# Nanobody replacements at the surface of a Bacillales ABM domain

Target, an ABM domain-containing protein from Bacillales (possibly one domain of it): MIIIHAFLKVEPIHRNEFLEQAKKVTMPSQEEEGNISYQFFEDPEQPNEFVFIEKWKDQAAITYHEQTSHFKTFVSNVPGLLREPLHVELFEAAARQ

Starting nanobody (VHH): EVQLVESGGGVVQPGGSLRLSCAASGFTSPLHQMYWYRQAAGIERELIAAIGPLDRTKYVDSVKGRFTISRDNSENTMYLQMNSLRAEDTGLYYCARSRAVLTREFSEEYIDSWGQGTLVTVSS

The predicted pose of the binder on its target:
């Protein structure tokens, strides 16, 4: 299992467009066979600071996701909405029982 | 952290071709920007090609039309196809990789990993 945290700091003037883009990428990503979970959240103490929390079965699932139209649309449209570049953390993990 | 290992360098005649590879350890994301740099003797290392998100590419003018950068993220490998090689292409070729960031610009400030280099010699 691979866990991804994607951190986004959104320009306040672009908040509504960002939320549209985040919603557009979320449901199709959740429908991918290799996706375990895909959600985004906002920091309640830091308005317009968001994190995507993603769980993927393996590297092949991530490679497939990154070739989808919904991923490509997000990657094309979102950088102009941010105060600074999006950054990502990746972890290899196993679920605890 | 991540290790980058270049291969495919060698001796070739002018007009010849070589294909360089850069293998990365660990996990790879298309958000990683990958770079080829070249260093000739007595000269500062120079960027020659870059590839980033959505396979967006950049080339310096001296290699445009002759060199092609590509990558295979399932193999954690980047490539440089070098065609129509010239004597001035002689040098040590380095690959480099950024941390995983999403930006429209290629920038050295995001580079966190460098390879050791592979030697390309173009001579008659």
């Amino acid at each position: 299992m691979i866990i991804i945290h994607a951190f986004l700091k959104v320009e306040p003037i672009h908040r509504n467009e960002f939320l549209e883009q985040a919603k557009k990428v979320t449901m199709p990503s959740q429908e991918e066979e290799g996706n375990i979970s895909y959600q985004f959240f906002e920091d309640p103490e830091q308005p317009n600071e968001f994190v995507f929390i993603e769980k993927w079965k393996d590297q092949a699932a991530i490679t497939y996701h990154e070739q989808t139209s919904h991923f490509k649309t997000f990657v094309s449209n979102v950088p102009g909405l941010l105060r600074e570049p999006l950054h990502v953390e990746l972890f290899e993990a196993a679920a605890r029982q | 952290e991540v290790q980058l290992v270049e291969s495919g360098g060698g001796v070739v005649q002018p007009g010849g071709s070589l294909r360089l590879s850069c293998a990365a350890s660990g996990f790879t994301s298309p958000l990683h920007q990958m770079y080829w740099y070249r260093q000739a003797a007595g000269i500062e290392r120079e960027l020659i090609a870059a590839i980033g998100p959505l396979d967006r590419t950049k080339y310096v003018d001296s290699v445009k039309g002759r060199f092609t950068i590509s990558r295979d993220n399932s193999e954690n490998t980047m490539y440089l196809q070098m065609n129509s090689l010239r004597a001035e292409d002689t040098g040590l070729y380095y690959c480099a990789r950024s941390r995983a960031v999403l930006t429209r610009e290629f920038s050295e400030e995001y580079i966190d990993s460098w390879g050791q280099g592979t030697l390309v010699t173009v001579s008659s």

The target site has a helical side, including Q59, E66, F71, K72, V75, S76 and P79, and a strand side, including I2, V88 and L90 to E92. A loop contributes P85 and L86. Numbering runs sequentially along each chain and follows no antibody scheme. All structures and binding effects here are computed rather than measured, and may be mistaken.

## The three binder loops

Trial 1 makes P30→V, L54→D and V101→T in the nanobody, for a predicted loss. These sit in its binding loops CDR1, CDR2 and CDR3, respectively. Neither the start nor the variant is placed reliably on the target, so contacts cannot explain the result.

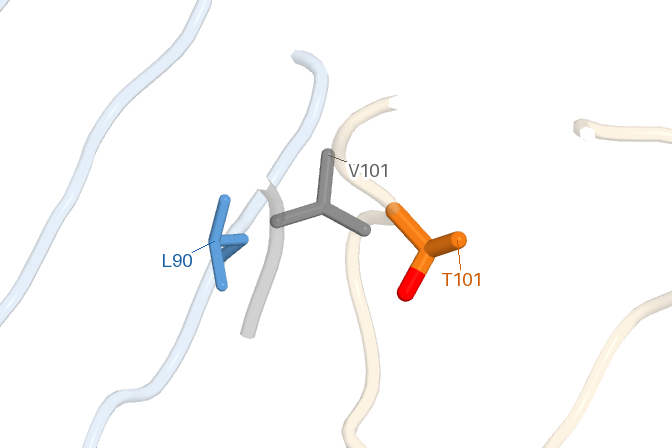
V101→T near target L90, with the old binder laid onto the new pose, the old side chain gray, the new one orange and target residues blue. In every panel, a dashed line is a polar contact in that particular model; some don't hold up in repeat predictions, and the text doesn't count them.

Trial 2 combines S29→K and P30→H in CDR1 with Y110→L in CDR3, and the calculation disfavors it. The binding position remains uncertain.

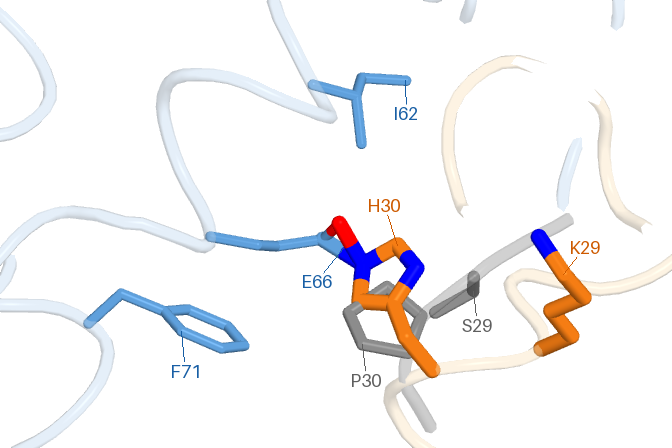
P30→H and S29→K with target I62, E66 and F71.

In trial 3, P30→V alone weakens the modelled interaction. Valine frees a backbone that proline restrains, but there is no dependable structure to show whether that matters.

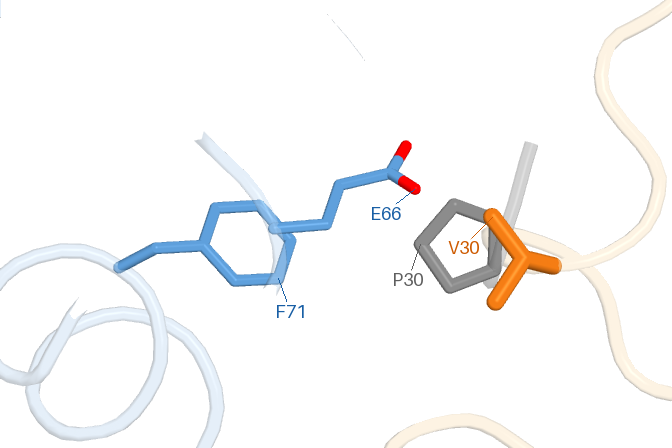
P30→V beside target E66 and F71.

Trial 4, with P53→F, L54→F and Y110→D, is a predicted loss. Adding aromatic rings to CDR2 and a charge to CDR3 yields no settled binding position, and the start remains the best design so far.

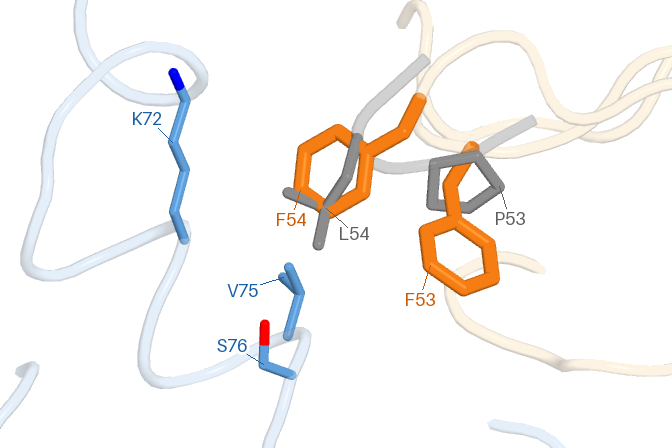
L54→F and P53→F with target K72, V75 and S76.

Trial 5 makes H32→Y in CDR1 and brings a predicted gain, so Y32 is carried forward. The nanobody now has a credible position on the target. The tyrosine only grazes target L90, which hardly explains the gain; it may instead help shape the loops.

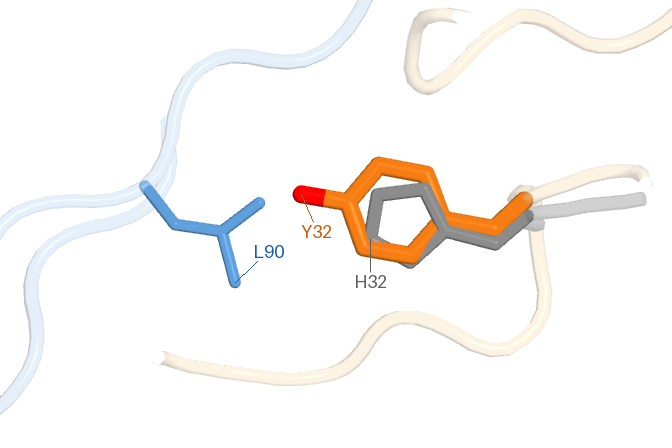
H32→Y near target L90.

## Contacts across the helices and strands

Trial 6 adds S29→N, L54→W and Y110→M to the Y32 design, and the modelled interaction gets much weaker. Beforehand, binder L54 rests against target K72, V75 and S76, binder Y110 lies on target P85, and binder S29 brushes target E66. Afterward the placement is unreliable. Tryptophan may be too bulky for that helical surface, though its effect is not isolated.

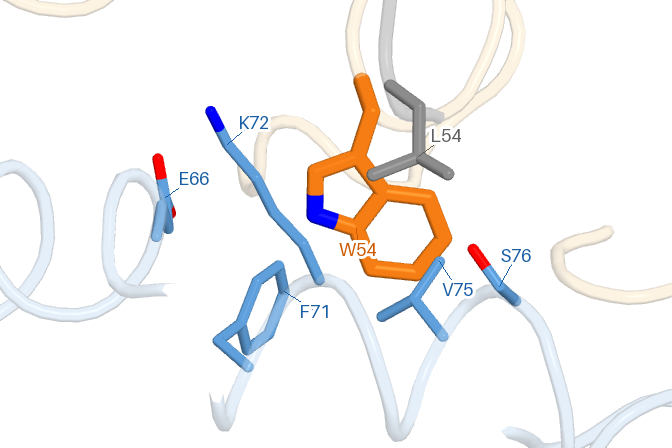
L54→W with target E66, F71, K72, V75 and S76, the variant laid onto the earlier design's pose.

Trial 7, combining T28→S, L54→I and A100→Y, is disfavored by the calculation. In the best design so far, T28 sits against target Q59, while A100 in CDR3 touches target V88 and shares a backbone hydrogen bond with it. The variant has no trustworthy position. Paired backbones may leave little room for tyrosine, but the other replacements could also be responsible.

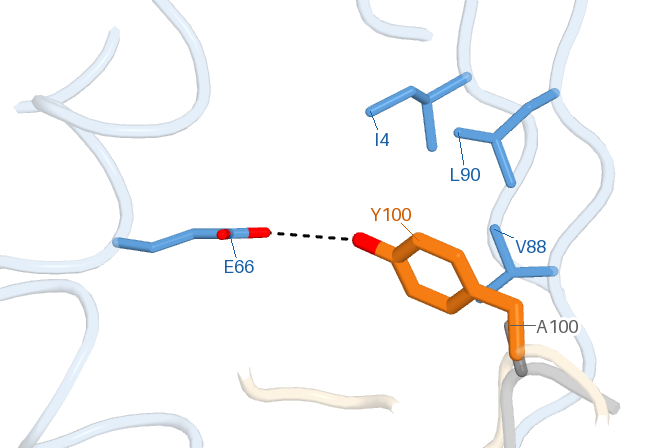
A100→Y among target I4, E66, V88 and L90.

With F27→Y, S29→H and A100→T, trial 8 gives a predicted loss. Binder F27 in CDR1 had been lying against target I2, L90 and E92, and the variant's contacts are uncertain. The replacements at 27 and 100 bring hydroxyls to largely nonpolar contacts, a possible cost unless they find good partners.

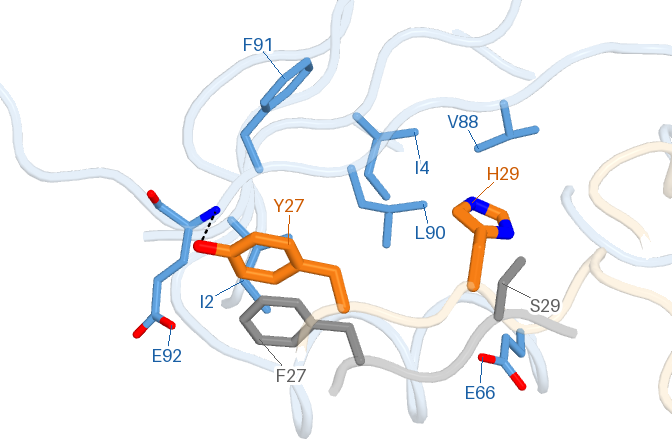
F27→Y and S29→H with target residues including I2, E66, L90 and E92.

Trial 9 tries P30→H, L54→N and T103→Y, and the predicted loss is large. Binder P30 had nestled against target E66 and F71, and binder T103 in CDR3 against target P85. No reliable arrangement survives. More polar side chains at 30 and 54 plausibly suit target F71 and V75 less well.

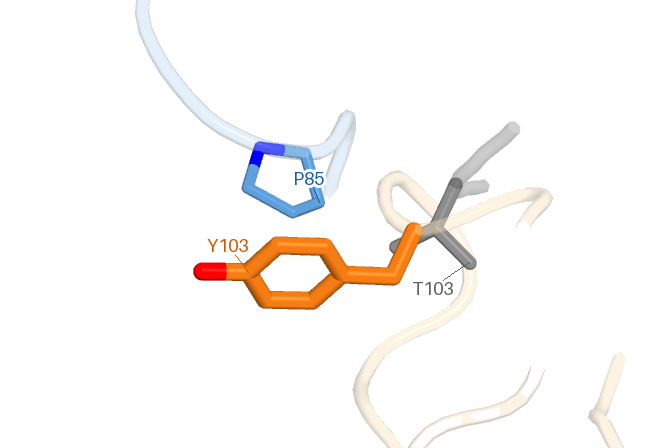
T103→Y near target P85, the variant laid onto the earlier design's pose.

In trial 10, P30→K, L54→G and T103→L are strongly disfavored. The same contacts are at stake, and the placement again becomes doubtful. Glycine removes the side chain that covered target V75, and lysine puts a charge where proline met target F71. Either could hurt, as could the larger residue at 103.

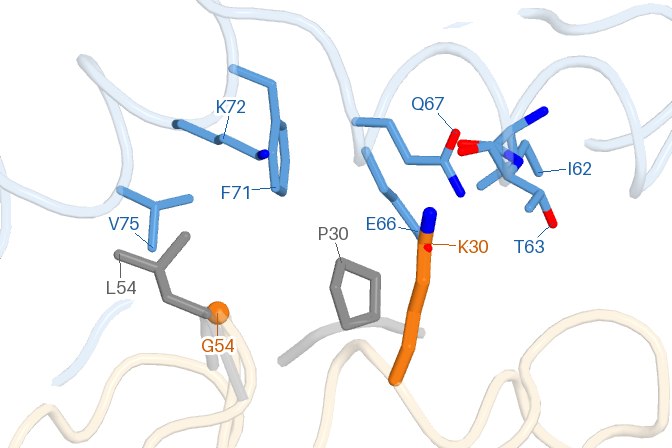
L54→G and P30→K with target residues including E66, F71, K72 and V75, the variant laid onto the earlier design's pose.

## Around target V88, F71 and P79

Trial 11 makes A100→P alone, and predicted binding is essentially unchanged. Proline keeps the contact with target V88 and reaches L90 too, but the backbone hydrogen bond to V88 is absent from this model. The two effects may offset each other. The best design so far keeps alanine.

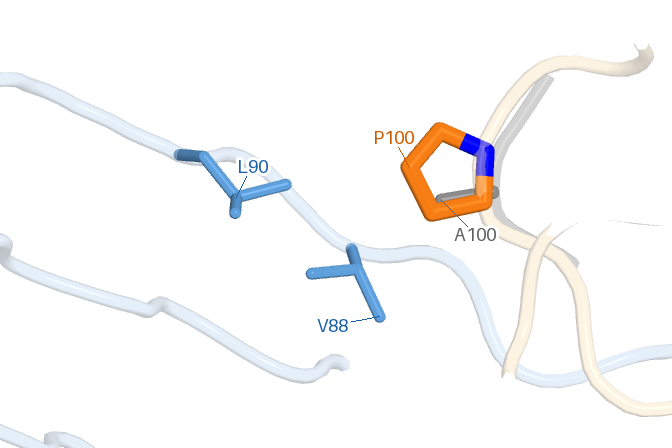
A100→P beside target V88 and L90.

Trial 12 repeats P30→V, now with Y32 present, and the modelled interaction gets weaker. Proline's fit against target E66 and F71 gives way to an uncertain placement. Being small and nonpolar is apparently not enough at position 30 in this background.

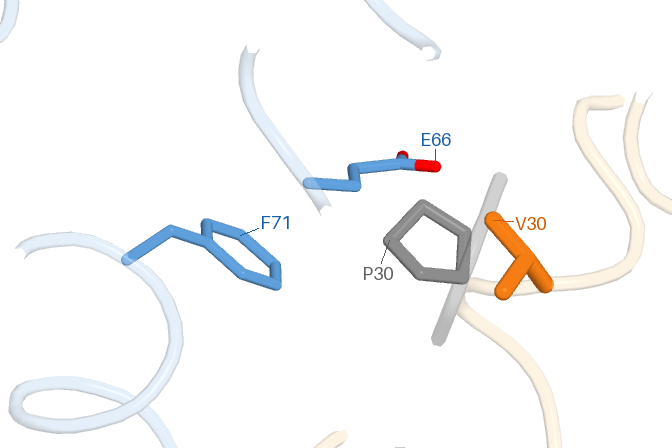
P30→V with target E66 and F71.

Trial 13, R104→K in CDR3, comes out about even in the calculation. Lysine keeps the positive charge and settles against target P79, which arginine only skimmed. The closer contact brings no clear benefit, and R104 stays.

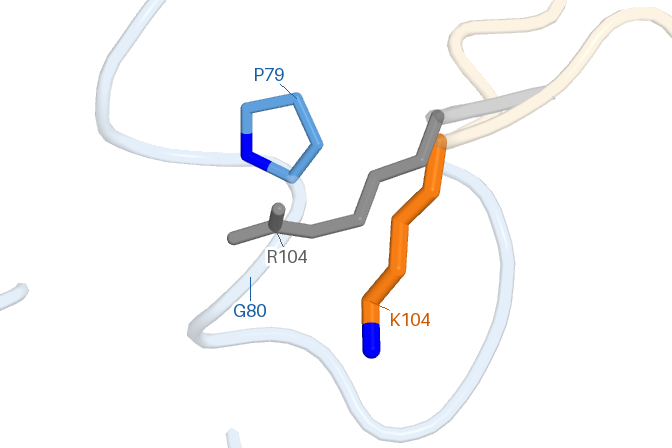
R104→K near target P79 and G80.

Trial 14 brings together T28→N, L54→Q and Y110→W for a large predicted loss. The original residues met target Q59, the helix around V75, and P85, respectively; the variant cannot be placed with confidence. Every set that replaces L54 has fared worse, which suggests that leucine suits the helix, although none changes it alone.

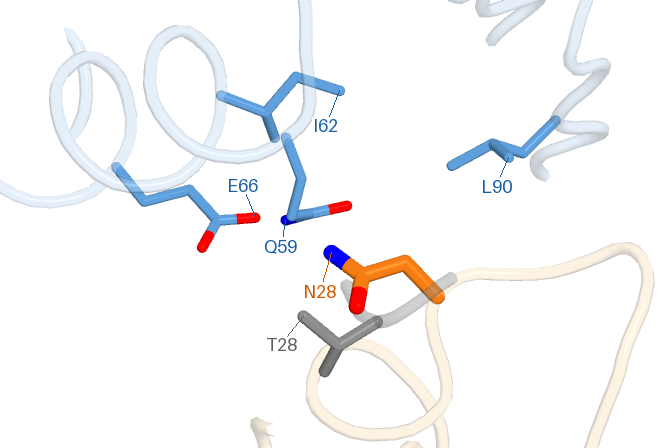
T28→N with target Q59, I62, E66 and L90.

In trial 15, R99→Y in CDR3 is disfavored by the calculation. The arginine has no consistent contact with the target, yet replacing it leaves the binding position unresolved. Lost contacts do not explain this, and an indirect effect on loop shape is possible.

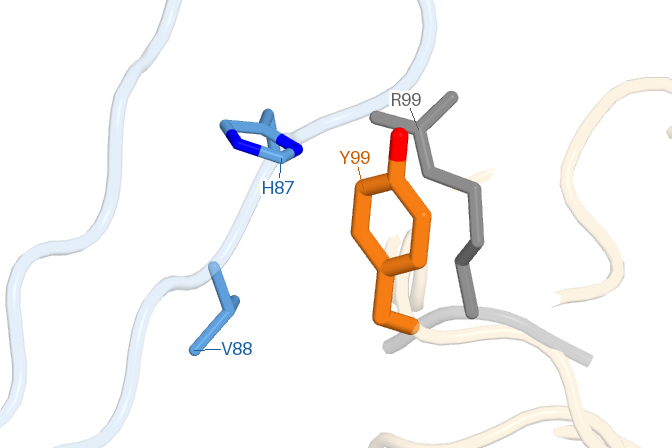
R99→Y near target H87 and V88.

## CDR1 and CDR3 against the target

Trial 16 applies P30→V, R99→K and A100→P to the Y32 design, and the modelled interaction gets much stronger. All three are carried forward. Binder V30 keeps the contacts with target E66 and F71 and adds a hydrogen bond from its backbone to E66, plausibly through the NH that proline lacks. Binder P100 lies against target V88 and L90, this time with the backbone bond to V88 intact, which proline can accept through its carbonyl. K99, like the arginine before it, has no lasting target contact.

V30 alone was a predicted loss, P100 alone was neutral, and K99 has not been tried separately. The replacements may therefore depend on one another, and none can take sole credit.

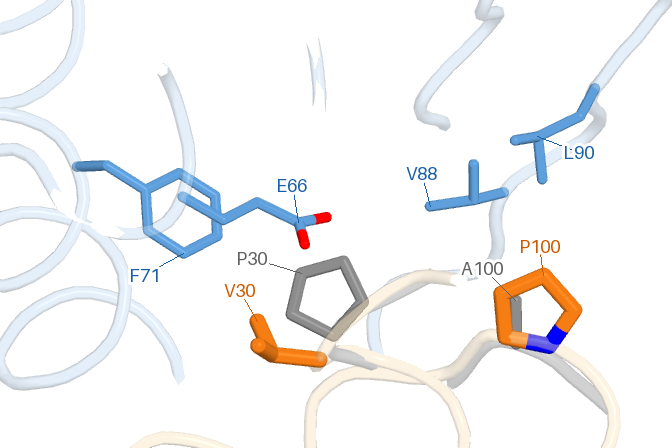
A100→P and P30→V with target E66, F71, V88 and L90.

Trial 17 makes F27→Y in this new best design so far, and the result is a predicted loss. Phenylalanine contacts target I2, L90, F91 and E92. Tyrosine keeps I2 and E92 and gains a hydrogen bond to E92, but loses L90 and F91. The new bond seems not to repay the lost nonpolar contact, so F27 stays.

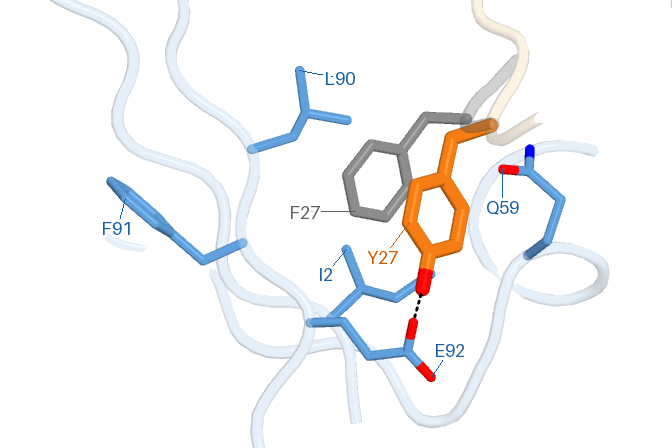
F27→Y among target I2, Q59, L90, F91 and E92.

Trial 18 makes the reversal P100→A, which the calculation strongly disfavors. Proline's backbone bond to target V88 and its contacts with V88 and L90 give way to an unreliable placement. With V30 and K99 present, proline thus matters greatly, perhaps by holding CDR3 in shape, although the same choice made little difference alongside P30 and R99. P100 is kept.

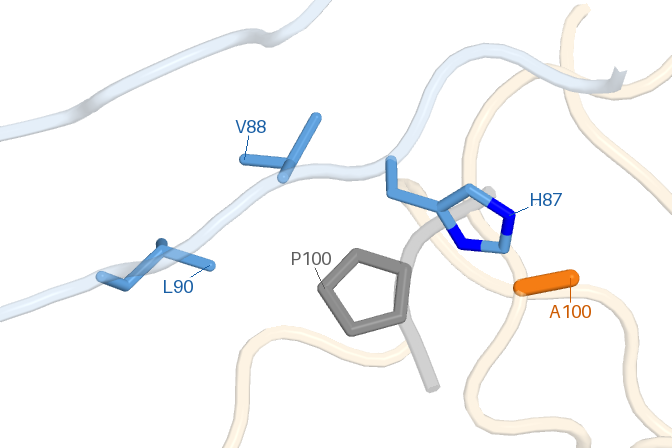
P100→A with target H87, V88 and L90, the variant laid onto the earlier design's pose.

## The whole interface

The best design overall comes from trial 16 and carries P30→V, H32→Y, R99→K and A100→P. It is a large predicted gain over the start, with an interface modelled at moderate confidence.

Final sequence: EVQLVESGGGVVQPGGSLRLSCAASGFTSVLYQMYWYRQAAGIERELIAAIGPLDRTKYVDSVKGRFTISRDNSENTMYLQMNSLRAEDTGLYYCARSKPVLTREFSEEYIDSWGQGTLVTVSS

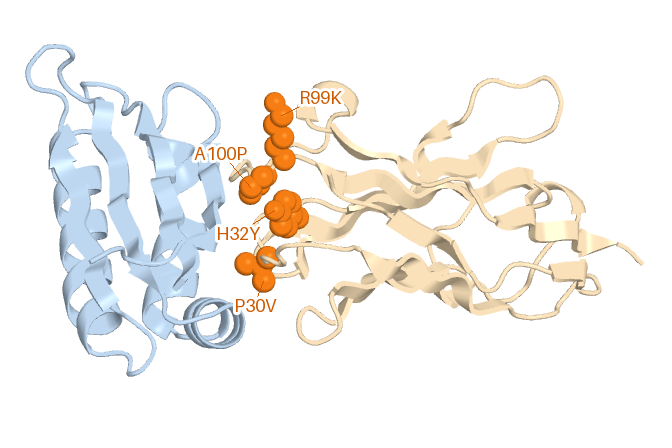
The final complex, with the target pale blue, the binder pale orange and side chains that differ from the start as orange spheres.

On the strand side, the predictions favor nonpolar side chains together with backbone pairing. Binder F27 covers the target patch of I2 and L90 to E92, and binder P100 pairs with target V88. Binder L102, never varied, pairs with the backbone of target L86 while touching V75 and P79. Binder T103 and Y110 both rest on target P85.

On the helical side, they favor compact CDR1 residues that can hydrogen bond: binder T28 to target Q59, and binder S29 and V30 to target E66, with T28 and V30 using their backbones. A medium-sized nonpolar residue, binder L54, appears to suit the surface around target V75, and binder R104 bonds to the backbone of target S76.

The predictions also favor keeping Y32 despite its scant contact, and keeping V30, K99 and P100 together. They argue against tyrosine at 27 or 99 and, less certainly because other replacements came along, against polar, tiny or aromatic residues at 54.